# A minibinder against a LysR substrate-binding domain

Target, a LysR substrate-binding domain-containing protein from Streptosporangiaceae: MPSFVTALGDRRFDLALAYLPFGDQAAWDVVDARADRVVQVLTSAYAAPDGPRPPLPDRPRLILGWHPTGRWHTPEEVSAAALELAFSGDDAVLGVTRPWGDRPA

Starting binder, 73 residues: GIFRFDPNDYSKFSPKEKRLYDFSYLLGLKLGKNVRILEPKPDSRVFEGKTSSGKKVVFILLIKPNAKLSDLQ

Here is the predicted structure of the unmutated complex.
Amino acid sequence: MPSFVTALGDRRFDLALAYLPFGDQAAWDVVDARADRVVQVLTSAYAAPDGPRPPLPDRPRLILGWHPTGRWHTPEEVSAAALELAFSGDDAVLGVTRPWGDRPA
Amino acid sequence: GIFRFDPNDYSKFSPKEKRLYDFSYLLGLKLGKNVRILEPKPDSRVFEGKTSSGKKVVFILLIKPNAKLSDLQ
Repeated sequence: MPSFVTALGDRRFDLALAYLPFGDQAAWDVVDARADRVVQVLTSAYAAPDGPRPPLPDRPRLILGWHPTGRWHTPEEVSAAALELAFSGDDAVLGVTRPWGDRPA
Repeated sequence: GIFRFDPNDYSKFSPKEKRLYDFSYLLGLKLGKNVRILEPKPDSRVFEGKTSSGKKVVFILLIKPNAKLSDLQ
């Protein structure tokens, strides 16, 4: 059991904002079971040409692309986009994910 | 669990660790003063808070220390 599962206990939330770049499906399923609304913050890997399907296909998602100038986003940029989606938006991409060859190292 | 800790533990992180956790800290600050840390571990952070309208929110971050930005975004 991931330790965050114990920390959540049987708590219920109106909203979960989850960023689990190293989480497995079981971790995502625990989050899904604890909140009325879930926002998935997903890495740019989910926009790759043959990338994985989102772990919670029926929940809103923010895909973290890269800045058009060729850098990764700051924590401030990511948090603003995540909160905007959480309270007011549908699926979104922060920045760009194409052309895939421009993805920063 | 019992993993509540002093919010000042953030100040003990290295600059790289702070960059990883600035994301969750900034999300907490945007929700205001009712943010609580439920799990402070470096690779598993859980914060709960309330919106001004009283909605219960949880932030869950399952991050590895020293991960590259290309693995996080």

## The site

The binder's strand 3 paired with the target's L15–Y19 strand through backbone hydrogen bonds. Binder helix 2 lay against the target helix carrying E76, S79 and L83, while the C-terminal tail reached target F22, S44 and W72. All structures and outcomes here were predicted computationally, and none was tested by experiment.

Each round made replacements in the baseline, the best binder up to that point.

## The tail and the strand pairing

Round 1 looked at A67L/D71E, and the predicted call was no change in binding. Both positions lay in the tail beside target F22. Leucine kept alanine's contact with the ring, whereas E71 only grazed it and binder L72 lost touch with it. The tail seemed to tolerate some loosening here.

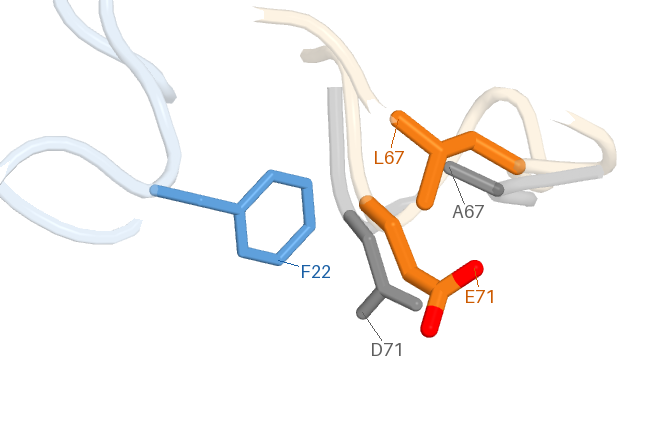
A67L/D71E beside target F22, with old side chains in gray, new ones in orange and target residues in blue. Here and below, any dashes link polar atoms that lie close in one sampled model; the text follows the consensus of the predictions, so the two can differ.

Round 2 put Y25F/K56N on the binder, and predicted binding went down against the baseline. In helix 2, F25 met target S79, where tyrosine had made no steady contact. In strand 3, N56 kept lysine's contact with target F13 and its backbone bonds to D14 and L15. Binder F23, L31 and L38 each lost a contact, but neither replacement could be blamed alone.

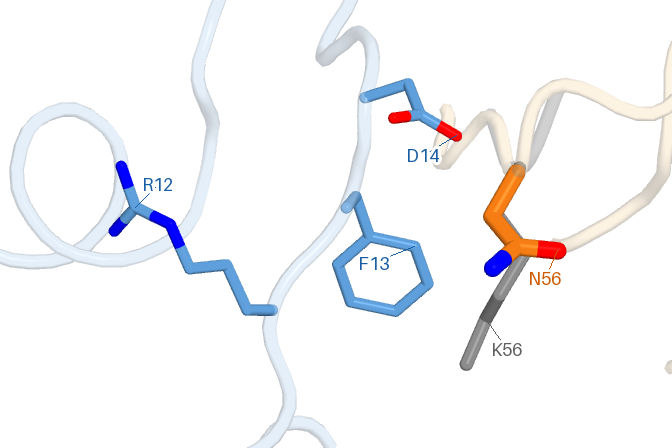
K56N with target R12, F13 and D14.

Round 3, K41T/S70E, gave a far worse binder in the prediction. T41 in strand 1 gained a hydrogen bond to target S3, as did binder D43, while binder E39 lost its own. In the tail, S70 had rested on target W72 and bonded to R103 through backbone; E70 lost that bond and hardly reached W72. Either disturbance could have been responsible.

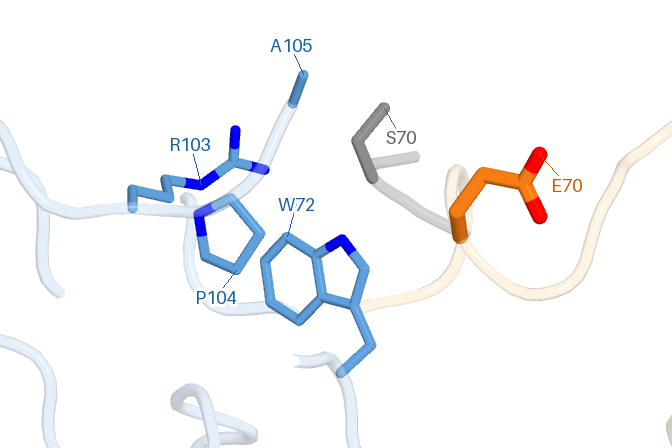
S70E with target W72, R103, P104 and A105.

On the matter of K56P, round 4, predicted binding suffered badly. Proline still touched target F13 and kept one backbone pairing with D14, but the bond to L15 disappeared. Proline has no amide hydrogen to donate and restricts the backbone, so it probably frayed this end of the shared sheet.

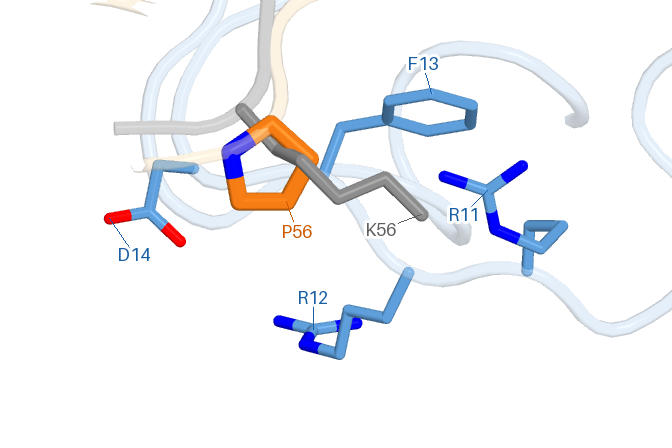
K56P with target R11, R12, F13 and D14.

## Strands 1 and 3

Round 5 placed P40D in the binder, likely making it a better binder than the baseline, according to the model. Neither residue at this strand 1 position touched the target steadily, and binder L31 lost its contact with target F87, so the contacts did not explain the gain. Removing proline may have eased the strand's geometry. P40D was carried forward as the new baseline.

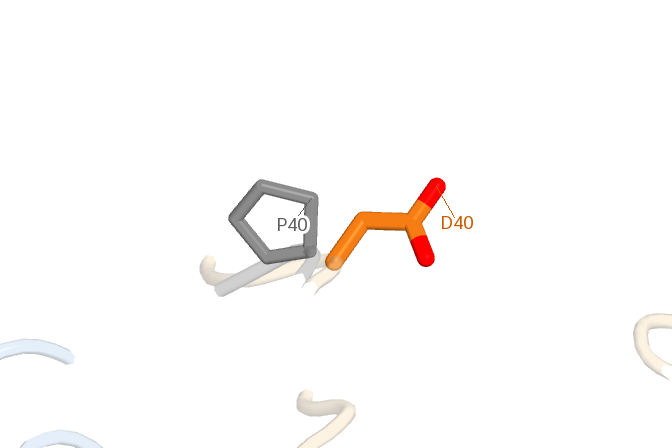
P40D, with no target residue near enough to be drawn.

Round 6 looked at Y21D/E39Q, which was predicted to do nothing to binding. Y21 in helix 2 had lain against target Y19 and P75, contacts that aspartate gave up. Q39 stayed against target S3 and A7, now bonding to the backbone of S3 instead of its side chain and the backbone of F4. Neither the ring nor the charge appeared essential.

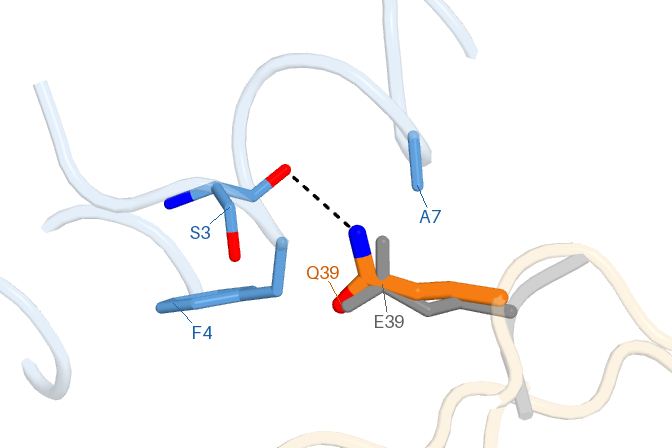
E39Q with target S3, F4 and A7.

With K56N/A67L on the binder in round 7, computed binding was down from the baseline. Both positions kept their contacts, though binder D71 and L72 came away from target F22. A67L had been tolerated in round 1 and both designs with K56N had declined, so suspicion fell on asparagine. Its shorter side chain may suit the strand poorly, but it was never tried alone.

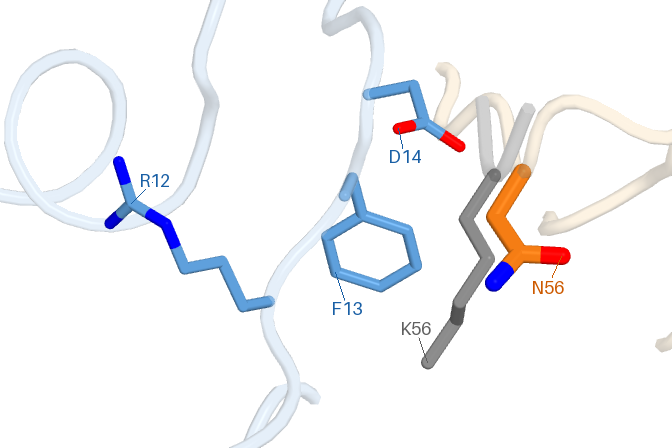
K56N beside target R12, F13 and D14.

Round 8, I60W, yielded a much poorer predicted binder. I60 in strand 3 had filled a hydrophobic pocket of target F4, L8, L20 and V31 while its backbone paired with L17 and Y19. Tryptophan kept all of this and also reached A18. The indole was probably too bulky for the pocket, despite the added contact.

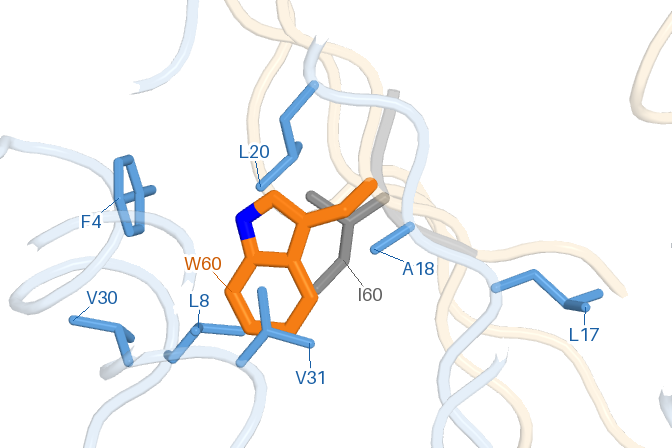
I60W among target F4, L8, L17, A18, L20, V30 and V31.

## Around target Y19, F22 and S79

As for D71E by itself in round 9, predicted binding was unaffected. Glutamate lay against target F22 as aspartate had, keeping the charge and adding only a methylene.

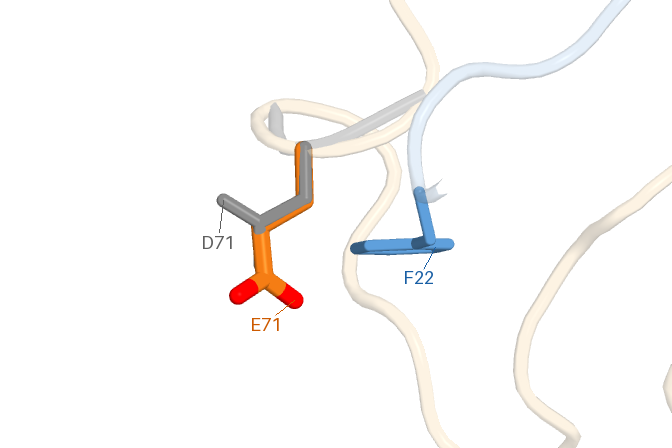
D71E next to target F22.

Round 10 put L27N/L61K in the binder, leaving it likely on par with the baseline in the prediction. L27 in helix 2 had by now only brushed target L83, and asparagine found no steady partner. K61 in strand 3 stayed against target Y19, presumably because lysine's aliphatic stem could stand in for leucine.

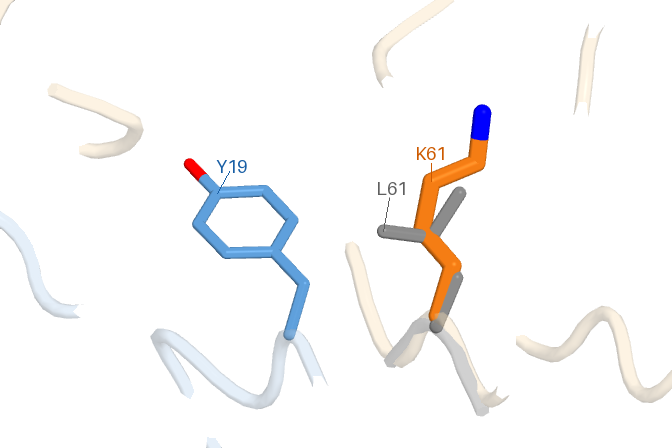
L61K against target Y19.

Round 11 looked at L26I, and the predicted call was unchanged binding. This helix 2 side chain traded target S79 for L83. One aliphatic contact along the target helix seemed as good as the other.

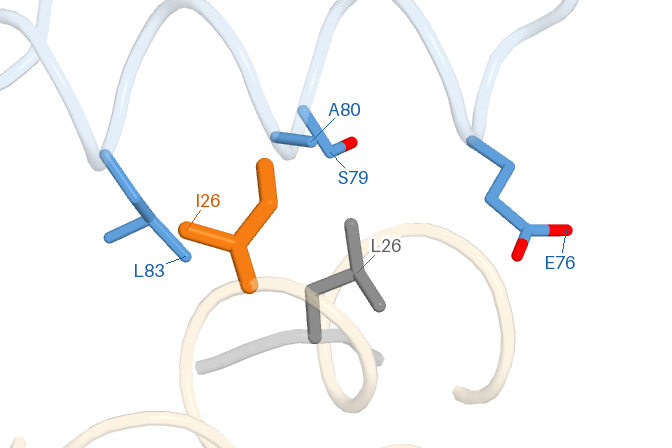
L26I with target E76, S79, A80 and L83.

D71F on the binder, in round 12, took predicted binding below the baseline. Where aspartate had touched target F22, phenylalanine settled against Y19, P75 and V78, and binder I63 lost target P21. Since glutamate had stayed in place harmlessly, the hydrophobic ring probably drew the tail into a less favorable arrangement.

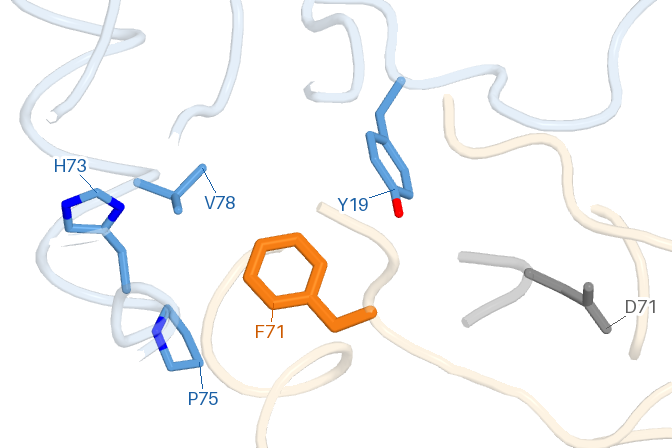
D71F with target Y19, H73, P75 and V78, the old binder overlaid on the new pose.

Round 13, F3K, brought no change in modelled binding. F3, in the binder's N-terminal loop, had touched target P75, and lysine made no lasting contact. That peripheral patch appeared dispensable.

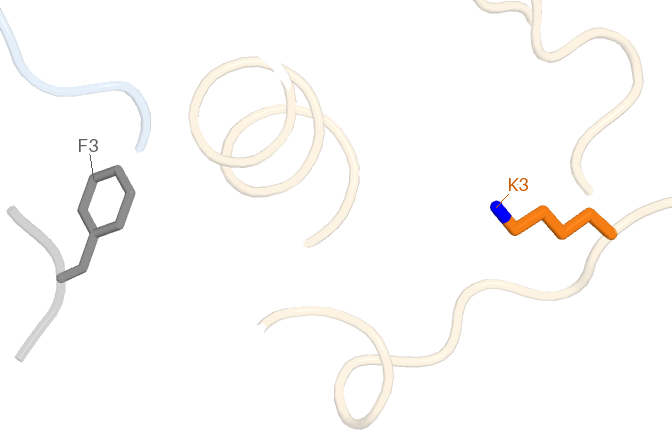
F3K, with the old binder overlaid on the new pose and no target residue within drawing range.

## Helix 2 and the sheet near target F13

On the matter of L27P/K55E, round 14, predicted binding held steady. Proline gave up leucine's faint touch on target L83. In strand 3, E55 remained against target D14 and formed a salt bridge with target R37. Either the bridge was worth little, or a proline in helix 2 offset it.

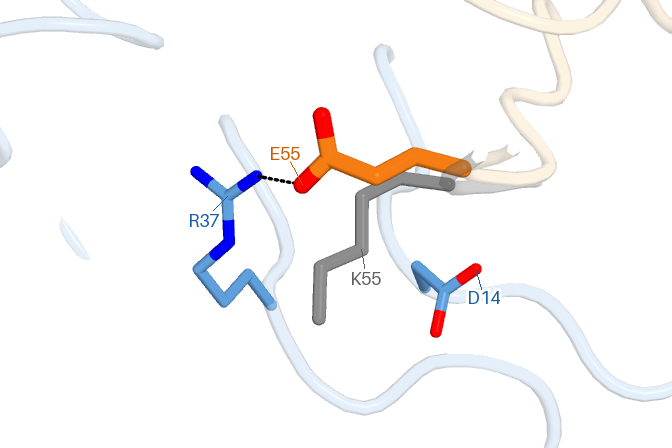
K55E with target D14 and R37.

In round 15, F5D/K56Q in the binder was expected to bind about as well as the baseline. Loop position 5 made no steady target contact before or after. Q56 preserved the contact with target F13 and the backbone bonds to D14 and L15. Position 56 therefore seemed not to need a positive charge, and glutamine's extra length might explain why it fared better than asparagine.

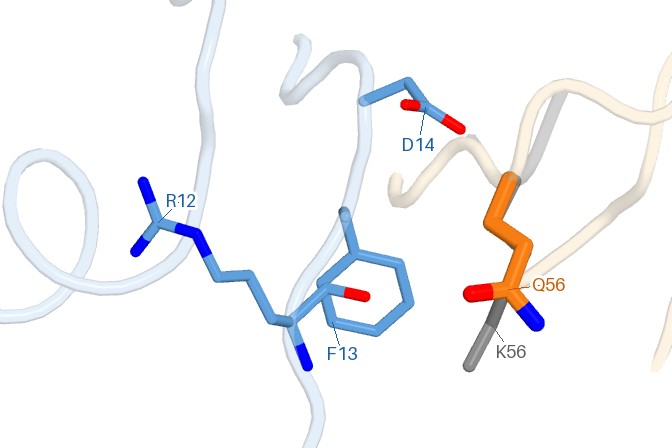
K56Q with target R12, F13 and D14.

Round 16 looked at F23I/A67F, and the predicted call was reduced binding. F23 in helix 2 had covered target Y19, V78, S79 and A82, and isoleucine held none of them. In the tail, F67 lost alanine's contact with target F22, as did binder D71. Losing the broad aromatic contact was a plausible cause, though the two replacements were not separated.

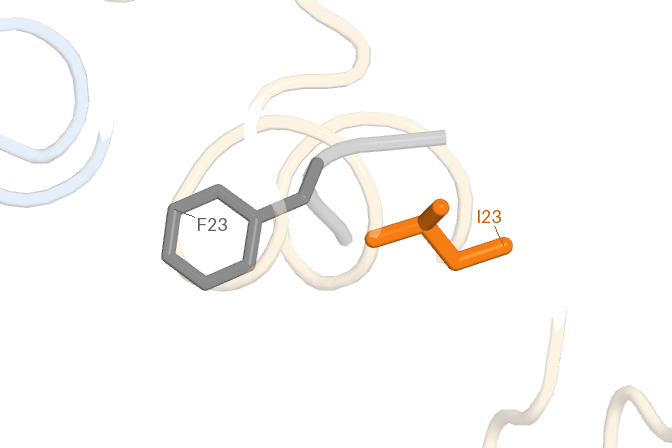
F23I, with the old binder overlaid on the new pose and no target residue close enough to show.

With L27N/E48Q on the binder in round 17, predicted binding rose above the baseline. N27 hydrogen-bonded to target E76, replacing leucine's marginal contact with L83. In strand 2, E48 had only grazed target R11 and F13, whereas neutral Q48 settled against F13. Binder S24 and Y25 also gained target P75, and Y25 reached Y19, suggesting that helix 2 had reseated. L27N had found no such bond in round 10 and E48Q was never tried alone, so the credit belonged to the pair, which was kept.

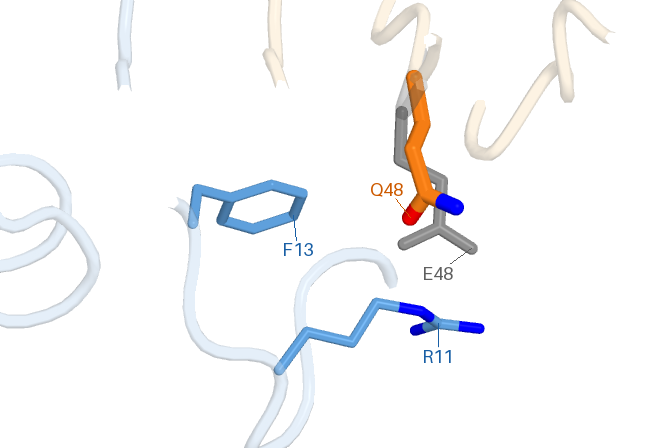
E48Q with target R11 and F13.

## The resulting interface

The best design was L27N/P40D/E48Q. It was predicted to bind far better than the starting binder, with a confidently modelled interface.

Final sequence: GIFRFDPNDYSKFSPKEKRLYDFSYLNGLKLGKNVRILEDKPDSRVFQGKTSSGKKVVFILLIKPNAKLSDLQ

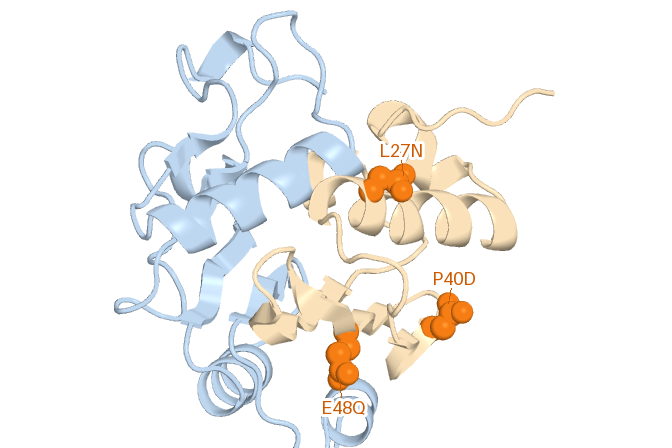
The final complex, with the target in pale blue, the binder in pale orange and side chains that differ from the start as orange spheres.

## What the target wants

The predictions favored intact pairing of binder residues 56–62 with the target's D14–Y19 stretch, and a moderately sized aliphatic residue at 60 for the F4 pocket. Lysine or glutamine served at 56, and leucine or lysine at 61. Proline at 56 and tryptophan at 60 were very costly, and asparagine at 56 was suspect.

Beside that strand, they favored aspartate over proline at binder 40, and neutral amides together at 27 and 48, facing target E76 and F13. Helix 2 did well with an aromatic ring over target Y19, V78 and S79, supplied first by F23 and finally by Y25.

In the tail, binder L69, S70 and Q73 held target W72, R103 and S44, respectively. The predictions favored alanine or leucine at 67 and an acidic residue over phenylalanine at 71. The pairs K41T/S70E and F23I/A67F were also ones to avoid.